# A nanobody against a Bacillota NusG-like domain

The nanobody covered a mixed surface on its target, a NusG-like N-terminal domain-containing protein from Bacillota: a strand with interspersed charged and aliphatic side chains, a helix bearing acidic residues, and neighboring loops.

Target sequence: MYVLQCISGKEADVQSEIFSQGYTARVPAAVRIERCGGRWLDRLRVLMPGYVFVDSPMHDDLYHSIKGVDGVIRWLDPGQPVPLYEDELAFIRCITPNNLPLLPLDIETEPCLKVREGPLAGLEHKVVSVDRRLRRIALCISVLGKEHTLTLSAQFN

Starting nanobody: EVQLQESGGGLVQAGGSLRLSCAASGRTLILSIMGWFRQAPGKEREFVAEIVLVNGRTYYADSVKGRFTISRDNAKNTVYLQMNSLKPEDTAVYYCAAIKLDGDDYAYWGQGTQVTVSS

Predicted complex (target, then binder):
Amino acid sequence: MYVLQCISGKEADVQSEIFSQGYTARVPAAVRIERCGGRWLDRLRVLMPGYVFVDSPMHDDLYHSIKGVDGVIRWLDPGQPVPLYEDELAFIRCITPNNLPLLPLDIETEPCLKVREGPLAGLEHKVVSVDRRLRRIALCISVLGKEHTLTLSAQFN
Amino acid sequence: EVQLQESGGGLVQAGGSLRLSCAASGRTLILSIMGWFRQAPGKEREFVAEIVLVNGRTYYADSVKGRFTISRDNAKNTVYLQMNSLKPEDTAVYYCAAIKLDGDDYAYWGQGTQVTVSS
């Protein structure tokens, strides 16, 4: 699995084009519960703006085909595609099940923080913050050895 | 590109029912939310209903709650607006619209379909 940098807001367009060429790409996304006009609304948000994850073996045809896609900036690392570490790859697959957006998490906070079900169950150690008022949690993850913070919506018991 | 095509508009008596359809084509994988808007002559375009494609959650304008129902068929890339208990005030051009993933605004619009409710 390799990392592609793209123009922010073009992630799904790039993914769709990669799919049309016969390759597999993942765009981590989630339903975010947002406060608007005194109401809670569901909105779909990209978790890692400007990132697309190519889930295919590297070869010259793949490299050149993807580099030419509208909205692609470059492969990461600059100059040469670098594969994800195994734990990073496993996490990206975990949060992109069937390329579907993550639903809001179902969180227990008493007696301790627990994700009740879904792909993040058992990953509570990655949580770095909880905001009950905004119905949000933040996770710390790694991509190519660099830390990233993901913000997810949650329902609290 | 994404294209939206409305159908099912027409003339109907007050108290009657009508079902609108909106078919999406092209890069439909980028769409996150689909909705319906309407515009009566001399009025601003107003929100009617929306549906979140991934989970089916719906939202309605107060003026149509209990009378209108939005639904989806993701396999057909189609959303529907079931309009019951129609009033002359519902007479408008009805537009299908969509929000892309990570979008804030409705950026994709159909051409509209006329709904006329006679008294």

All structures and binding effects described here were computed, not measured. Numbering runs sequentially along each chain rather than by an antibody scheme. Each candidate was compared with the parent sequence, the best design up to that point, and its substitutions were kept only if it ranked higher.

## CDR2 and CDR1 along the target strand

V52G in CDR2 was strongly disfavored by the calculation. The valine had rested against target D42, and the glycine candidate could not be placed reliably. Losing the side chain may have removed support and loosened the loop.

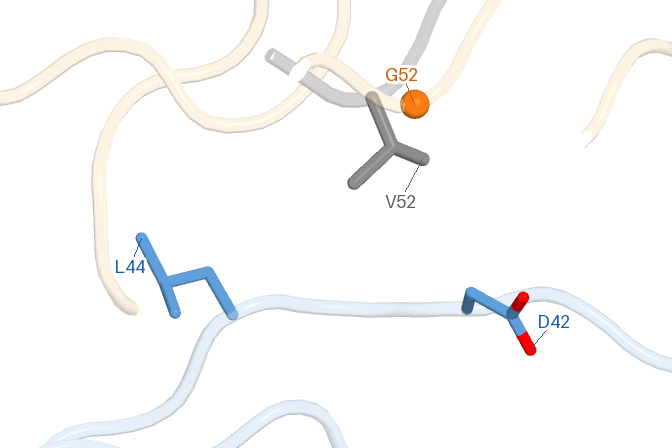
V52G is shown near target D42 and L44, with the old side chain gray, the new residue orange and target residues blue. Each close-up shows one of several predicted models, with close polar atoms joined by dashes; the text goes by what most predictions agree on, which may be fewer bonds.

V54F, also in CDR2, ranked far lower. Valine had fitted against target L44 and P101, whereas phenylalanine yielded no dependable binding geometry. The ring was plausibly too bulky for this hydrophobic spot.

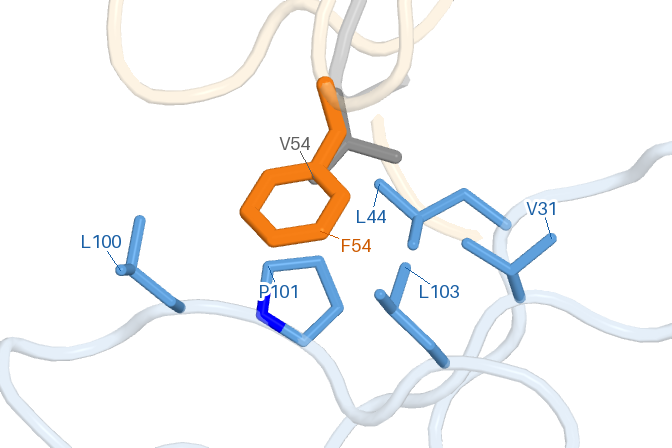
V54F is shown with target V31, L44, L100, P101 and L103.

With S32H in CDR1, predicted affinity was much lower. Serine had touched target L44; histidine kept that contact, reached target R43 and hydrogen-bonded to the L44 backbone. However, binder V54 lost target L44, and binder K100 lost its hydrogen bond to target G9. These losses may have outweighed the local gains.

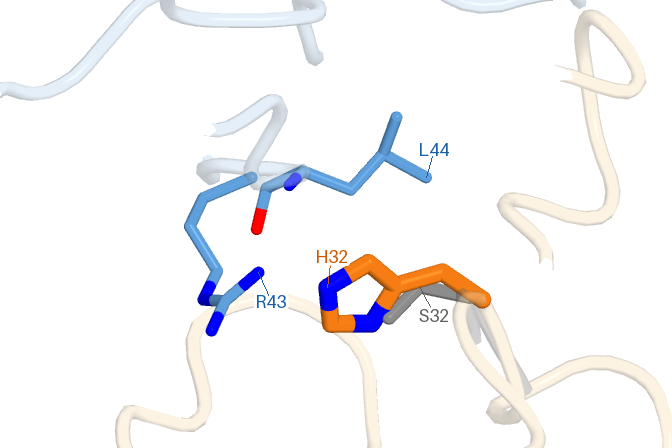
S32H is shown beside target R43 and L44.

Y59H in CDR2 ranked lower. Tyrosine had lain against target L41 and hydrogen-bonded to the backbone of target D42, which histidine only grazed, probably for lack of reach. The hydrogen bond from binder N55 to target D42 and the salt bridge from binder R27 to target D13 also disappeared.

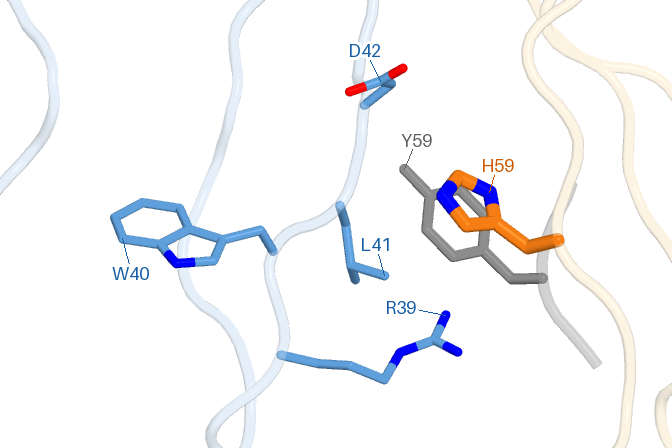
Y59H is shown with target R39, W40, L41 and D42.

## CDR3 between helix and strand, and its flanking loops

A candidate combining I33L in CDR1 with L101Q, D102G and G103L in CDR3 was heavily disfavored. In the parent sequence, I33 met target R43, L101 lay against target A12, A29, L44 and V46, and D102 and G103 hydrogen-bonded to the target strand. No trustworthy complex emerged. Polar glutamine on a hydrophobic patch and altered loop flexibility were possible causes, but no substitution could be singled out.

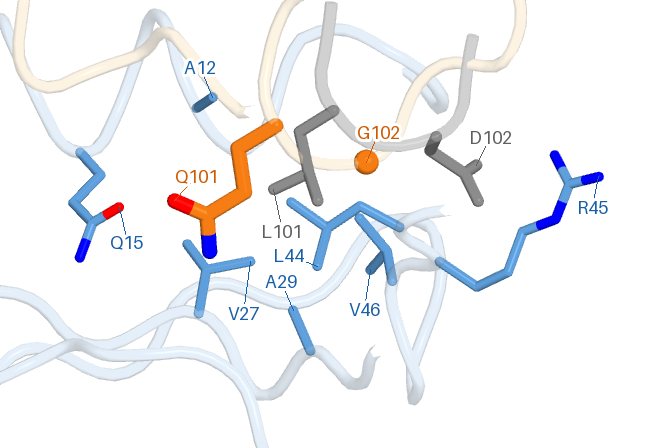
L101Q and D102G are shown with target residues including A12, A29, L44, R45 and V46.

K100N in CDR3 was expected to reduce affinity sharply. Lysine had formed a salt bridge with target D13 and a hydrogen bond to the backbone of target G9. The candidate's placement was uncertain, but short, neutral asparagine could not supply that salt bridge, suggesting a need for a long, positive side chain.

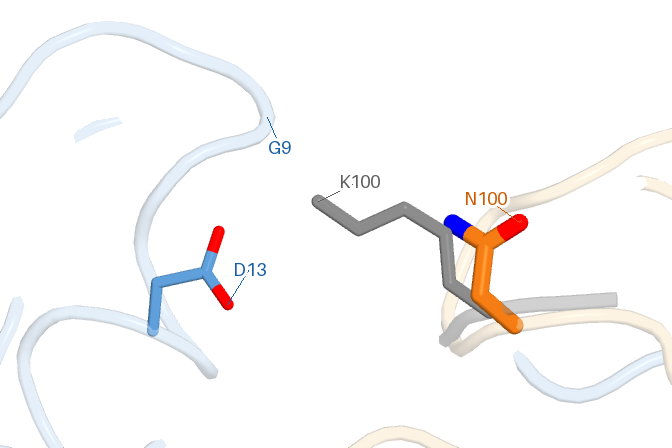
K100N is shown with target G9 and D13.

D102V in CDR3 ranked far below the parent sequence. Aspartate had paired backbone to backbone with target L44 and made hydrogen bonds and close contacts with target R45 and V46. Valine gave no reliable arrangement, perhaps because its branched, nonpolar side chain disturbed this network.

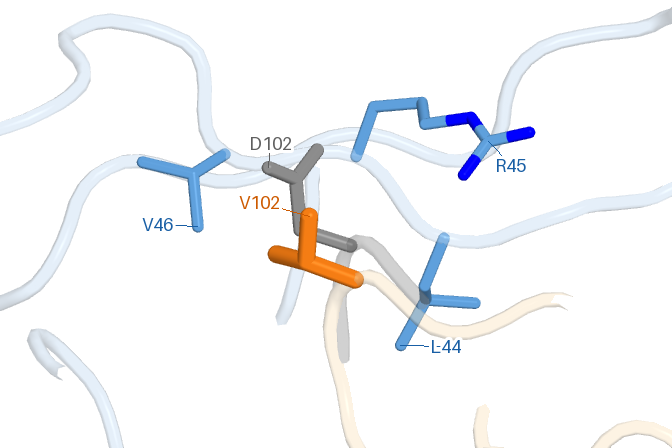
D102V is shown against target L44, R45 and V46.

Predicted affinity was lower for Y59F in CDR2. Without the hydroxyl, the hydrogen bond to the target D42 backbone was gone, and the ring left target L41 to skim W40 and D42. An aromatic ring alone apparently could not replace tyrosine.

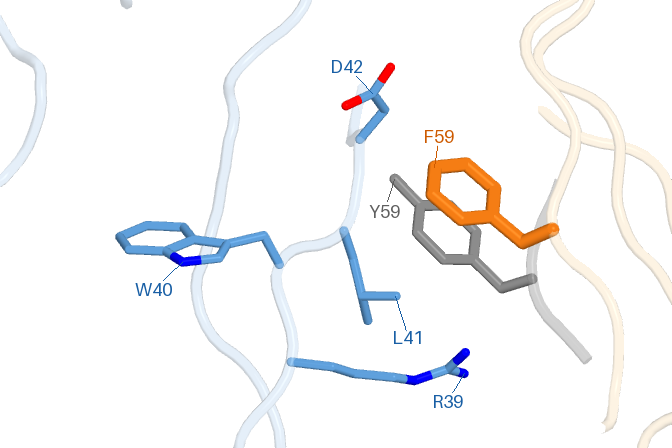
Y59F is shown with target R39, W40, L41 and D42.

Together, R27K, I30N and I33E in CDR1 and V54I in CDR2 ranked much lower. Binder R27 had formed salt bridges with target D13 and E17, while I30 met target A12, I33 met target R43, and V54 met target L44 and P101. The new complex was too uncertain to interpret. Making both isoleucines polar may have cost packing, though the effects were not separable.

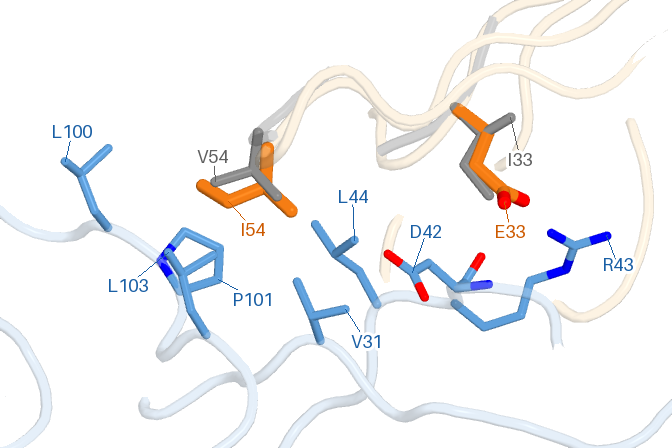
V54I and I33E are overlaid on the parent sequence's pose, near target residues including R43, L44 and P101.

The calculation strongly disfavored D102F in CDR3. Phenylalanine spread across target A12, V27, A29, L44, R45 and V46, but the position's hydrogen bonds to the strand vanished. Binder I30, K100 and L101 also lost contacts with target A12, G9 and A29, respectively. As with valine, hydrophobic bulk seemed a poor exchange for the polar network.

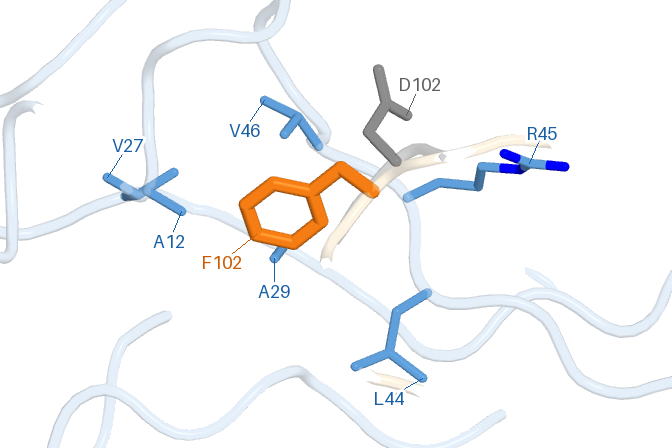
D102F is shown among target A12, V27, A29, L44, R45 and V46.

L101V in CDR3 ranked higher and was carried forward. Valine retained target A12 and L44 but gave up leucine's contacts with A29 and V46, and binder V54 lost target L44. The contacts did not explain the gain, although a smaller side chain may have let the loop settle more easily.

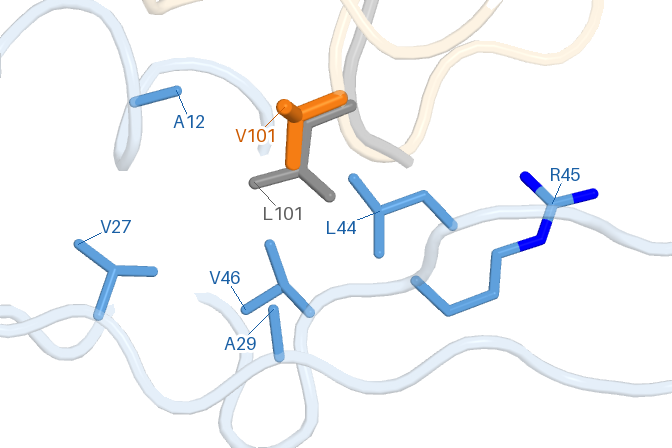
L101V is shown among target A12, V27, A29, L44, R45 and V46.

## Charged patches on the helix and strand

The combination of I33T in CDR1, N55G and Y59R in CDR2, and K100R in CDR3 was favored, and all four joined L101V in the parent sequence. R100 preserved lysine's bonds to target G9 and D13. T33 only brushed target R43, and G55 gave up the hydrogen bond to target D42, grazing target L103 instead. R59 still met target L41 but lost the backbone bond to D42 and sat near the positive target residues R39 and R43. Elsewhere, binder V54 gained target V31, and binder D104 approached the like-charged target E34. These mixed changes gave no clear explanation, and no single substitution could take the credit.

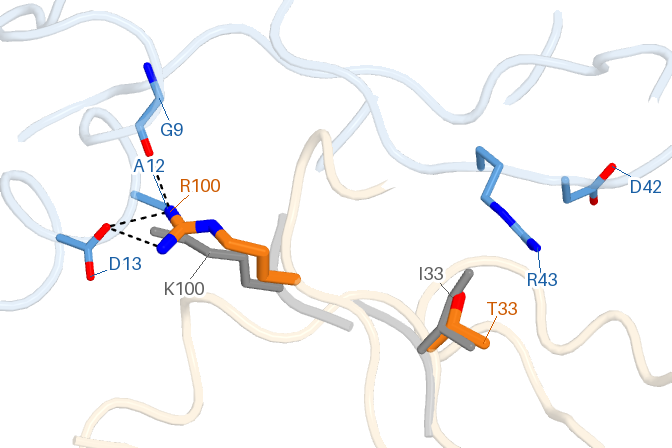
K100R and I33T are shown with target G9, A12, D13, D42 and R43.

R27E in CDR1, V54L and R57Y in CDR2, and G103A in CDR3 were jointly expected to reduce affinity greatly. Binder R27 had paired with target D13 and E17, and binder R57 with target D42 and the W40 backbone. V54 had touched target V31 and P101, and the G103 backbone had bonded to target R45. The candidate found no convincing placement. Removing positive charges opposite acidic residues was a plausible cause, though it was not tested alone.

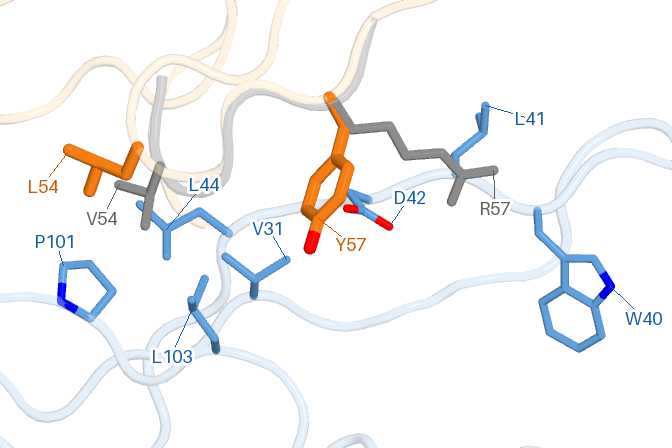
V54L and R57Y are overlaid on the parent sequence's pose, near target residues including V31, W40, D42 and P101.

S32Y in CDR1 was expected to enhance affinity and was kept. Serine had rested on target L44, whereas tyrosine made only glancing contact with target D13 and L44, and the nanobody shifted. Binder T28 gained a backbone hydrogen bond to target S16 and contact with target F19, as binder L29 left both. Binder I30 reached target N99, and R27 lost its salt bridge to target E17. Since histidine had made more direct contacts here yet ranked far lower, the benefit probably came from this repositioning.

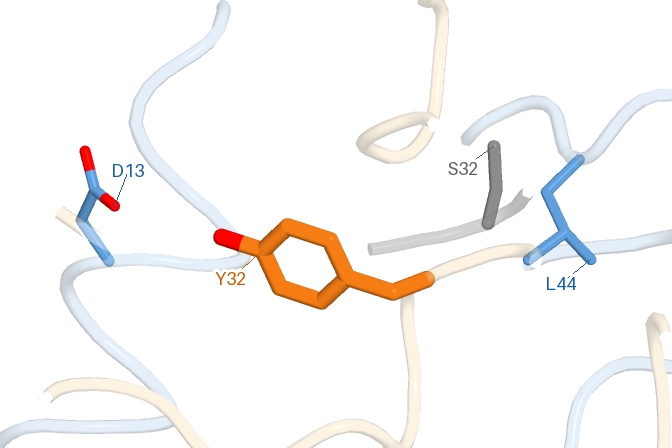
S32Y is shown with target D13 and L44.

G103V in CDR3 ranked far lower. Glycine's backbone had hydrogen-bonded to target R45, and the valine candidate lacked a credible bound structure. The loop may have needed glycine's small size or flexibility, consistent with the disfavored combinations containing leucine or alanine here.

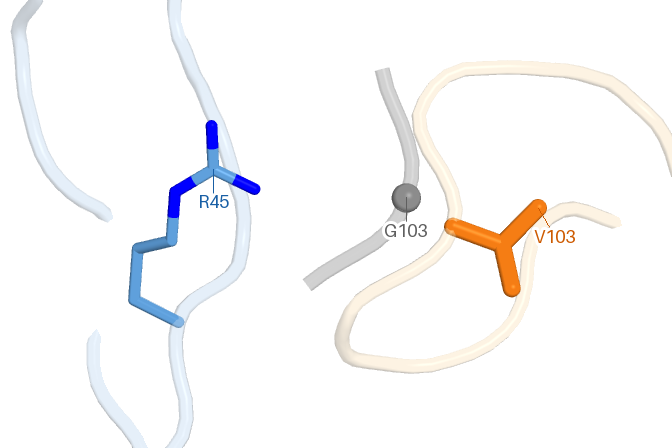
G103V is shown beside target R45.

## The interface as a whole

The best design was the S32Y candidate, carrying S32Y, I33T, N55G, Y59R, K100R and L101V. It ranked far above the starting nanobody, and its interface was predicted with confidence.

Final sequence: EVQLQESGGGLVQAGGSLRLSCAASGRTLILYTMGWFRQAPGKEREFVAEIVLVGGRTRYADSVKGRFTISRDNAKNTVYLQMNSLKPEDTAVYYCAAIRVDGDDYAYWGQGTQVTVSS

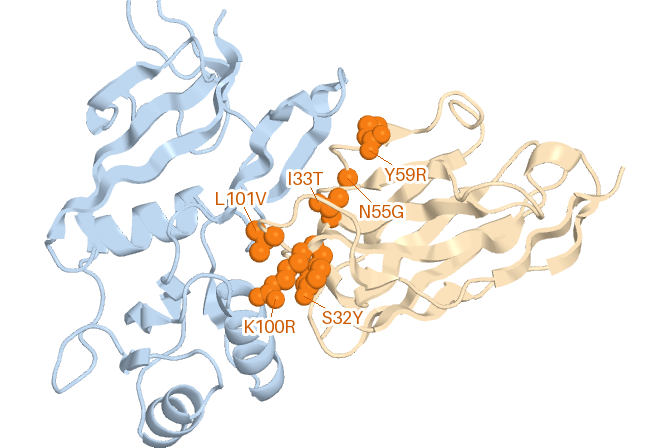
The final complex is shown with the target pale blue, the binder pale orange and side chains that differ from the start as orange spheres.

The predictions favored a CDR3 that linked the target's helix and strand. That meant a long, positive side chain at binder position 100 for target D13 and G9, and a compact hydrophobic one at 101 near target L44. Binder D102 and G103 supplied hydrogen bonds along target L44 to V46.

Around this core, the favored design paired binder R27, E50, R57 and D104 with target D13, R43, D42 and R45, respectively, though none was varied alone. The calculation preferred valine to glycine at binder position 52, valine to phenylalanine at 54, and tyrosine to serine or histidine at 32. At 59, tyrosine outranked histidine and phenylalanine, while arginine was accepted within a combination. The predictions argued against removing the charge at 100, placing hydrophobic residues at 102 or adding a side chain at 103, and extra contacts alone were no sign of higher predicted affinity.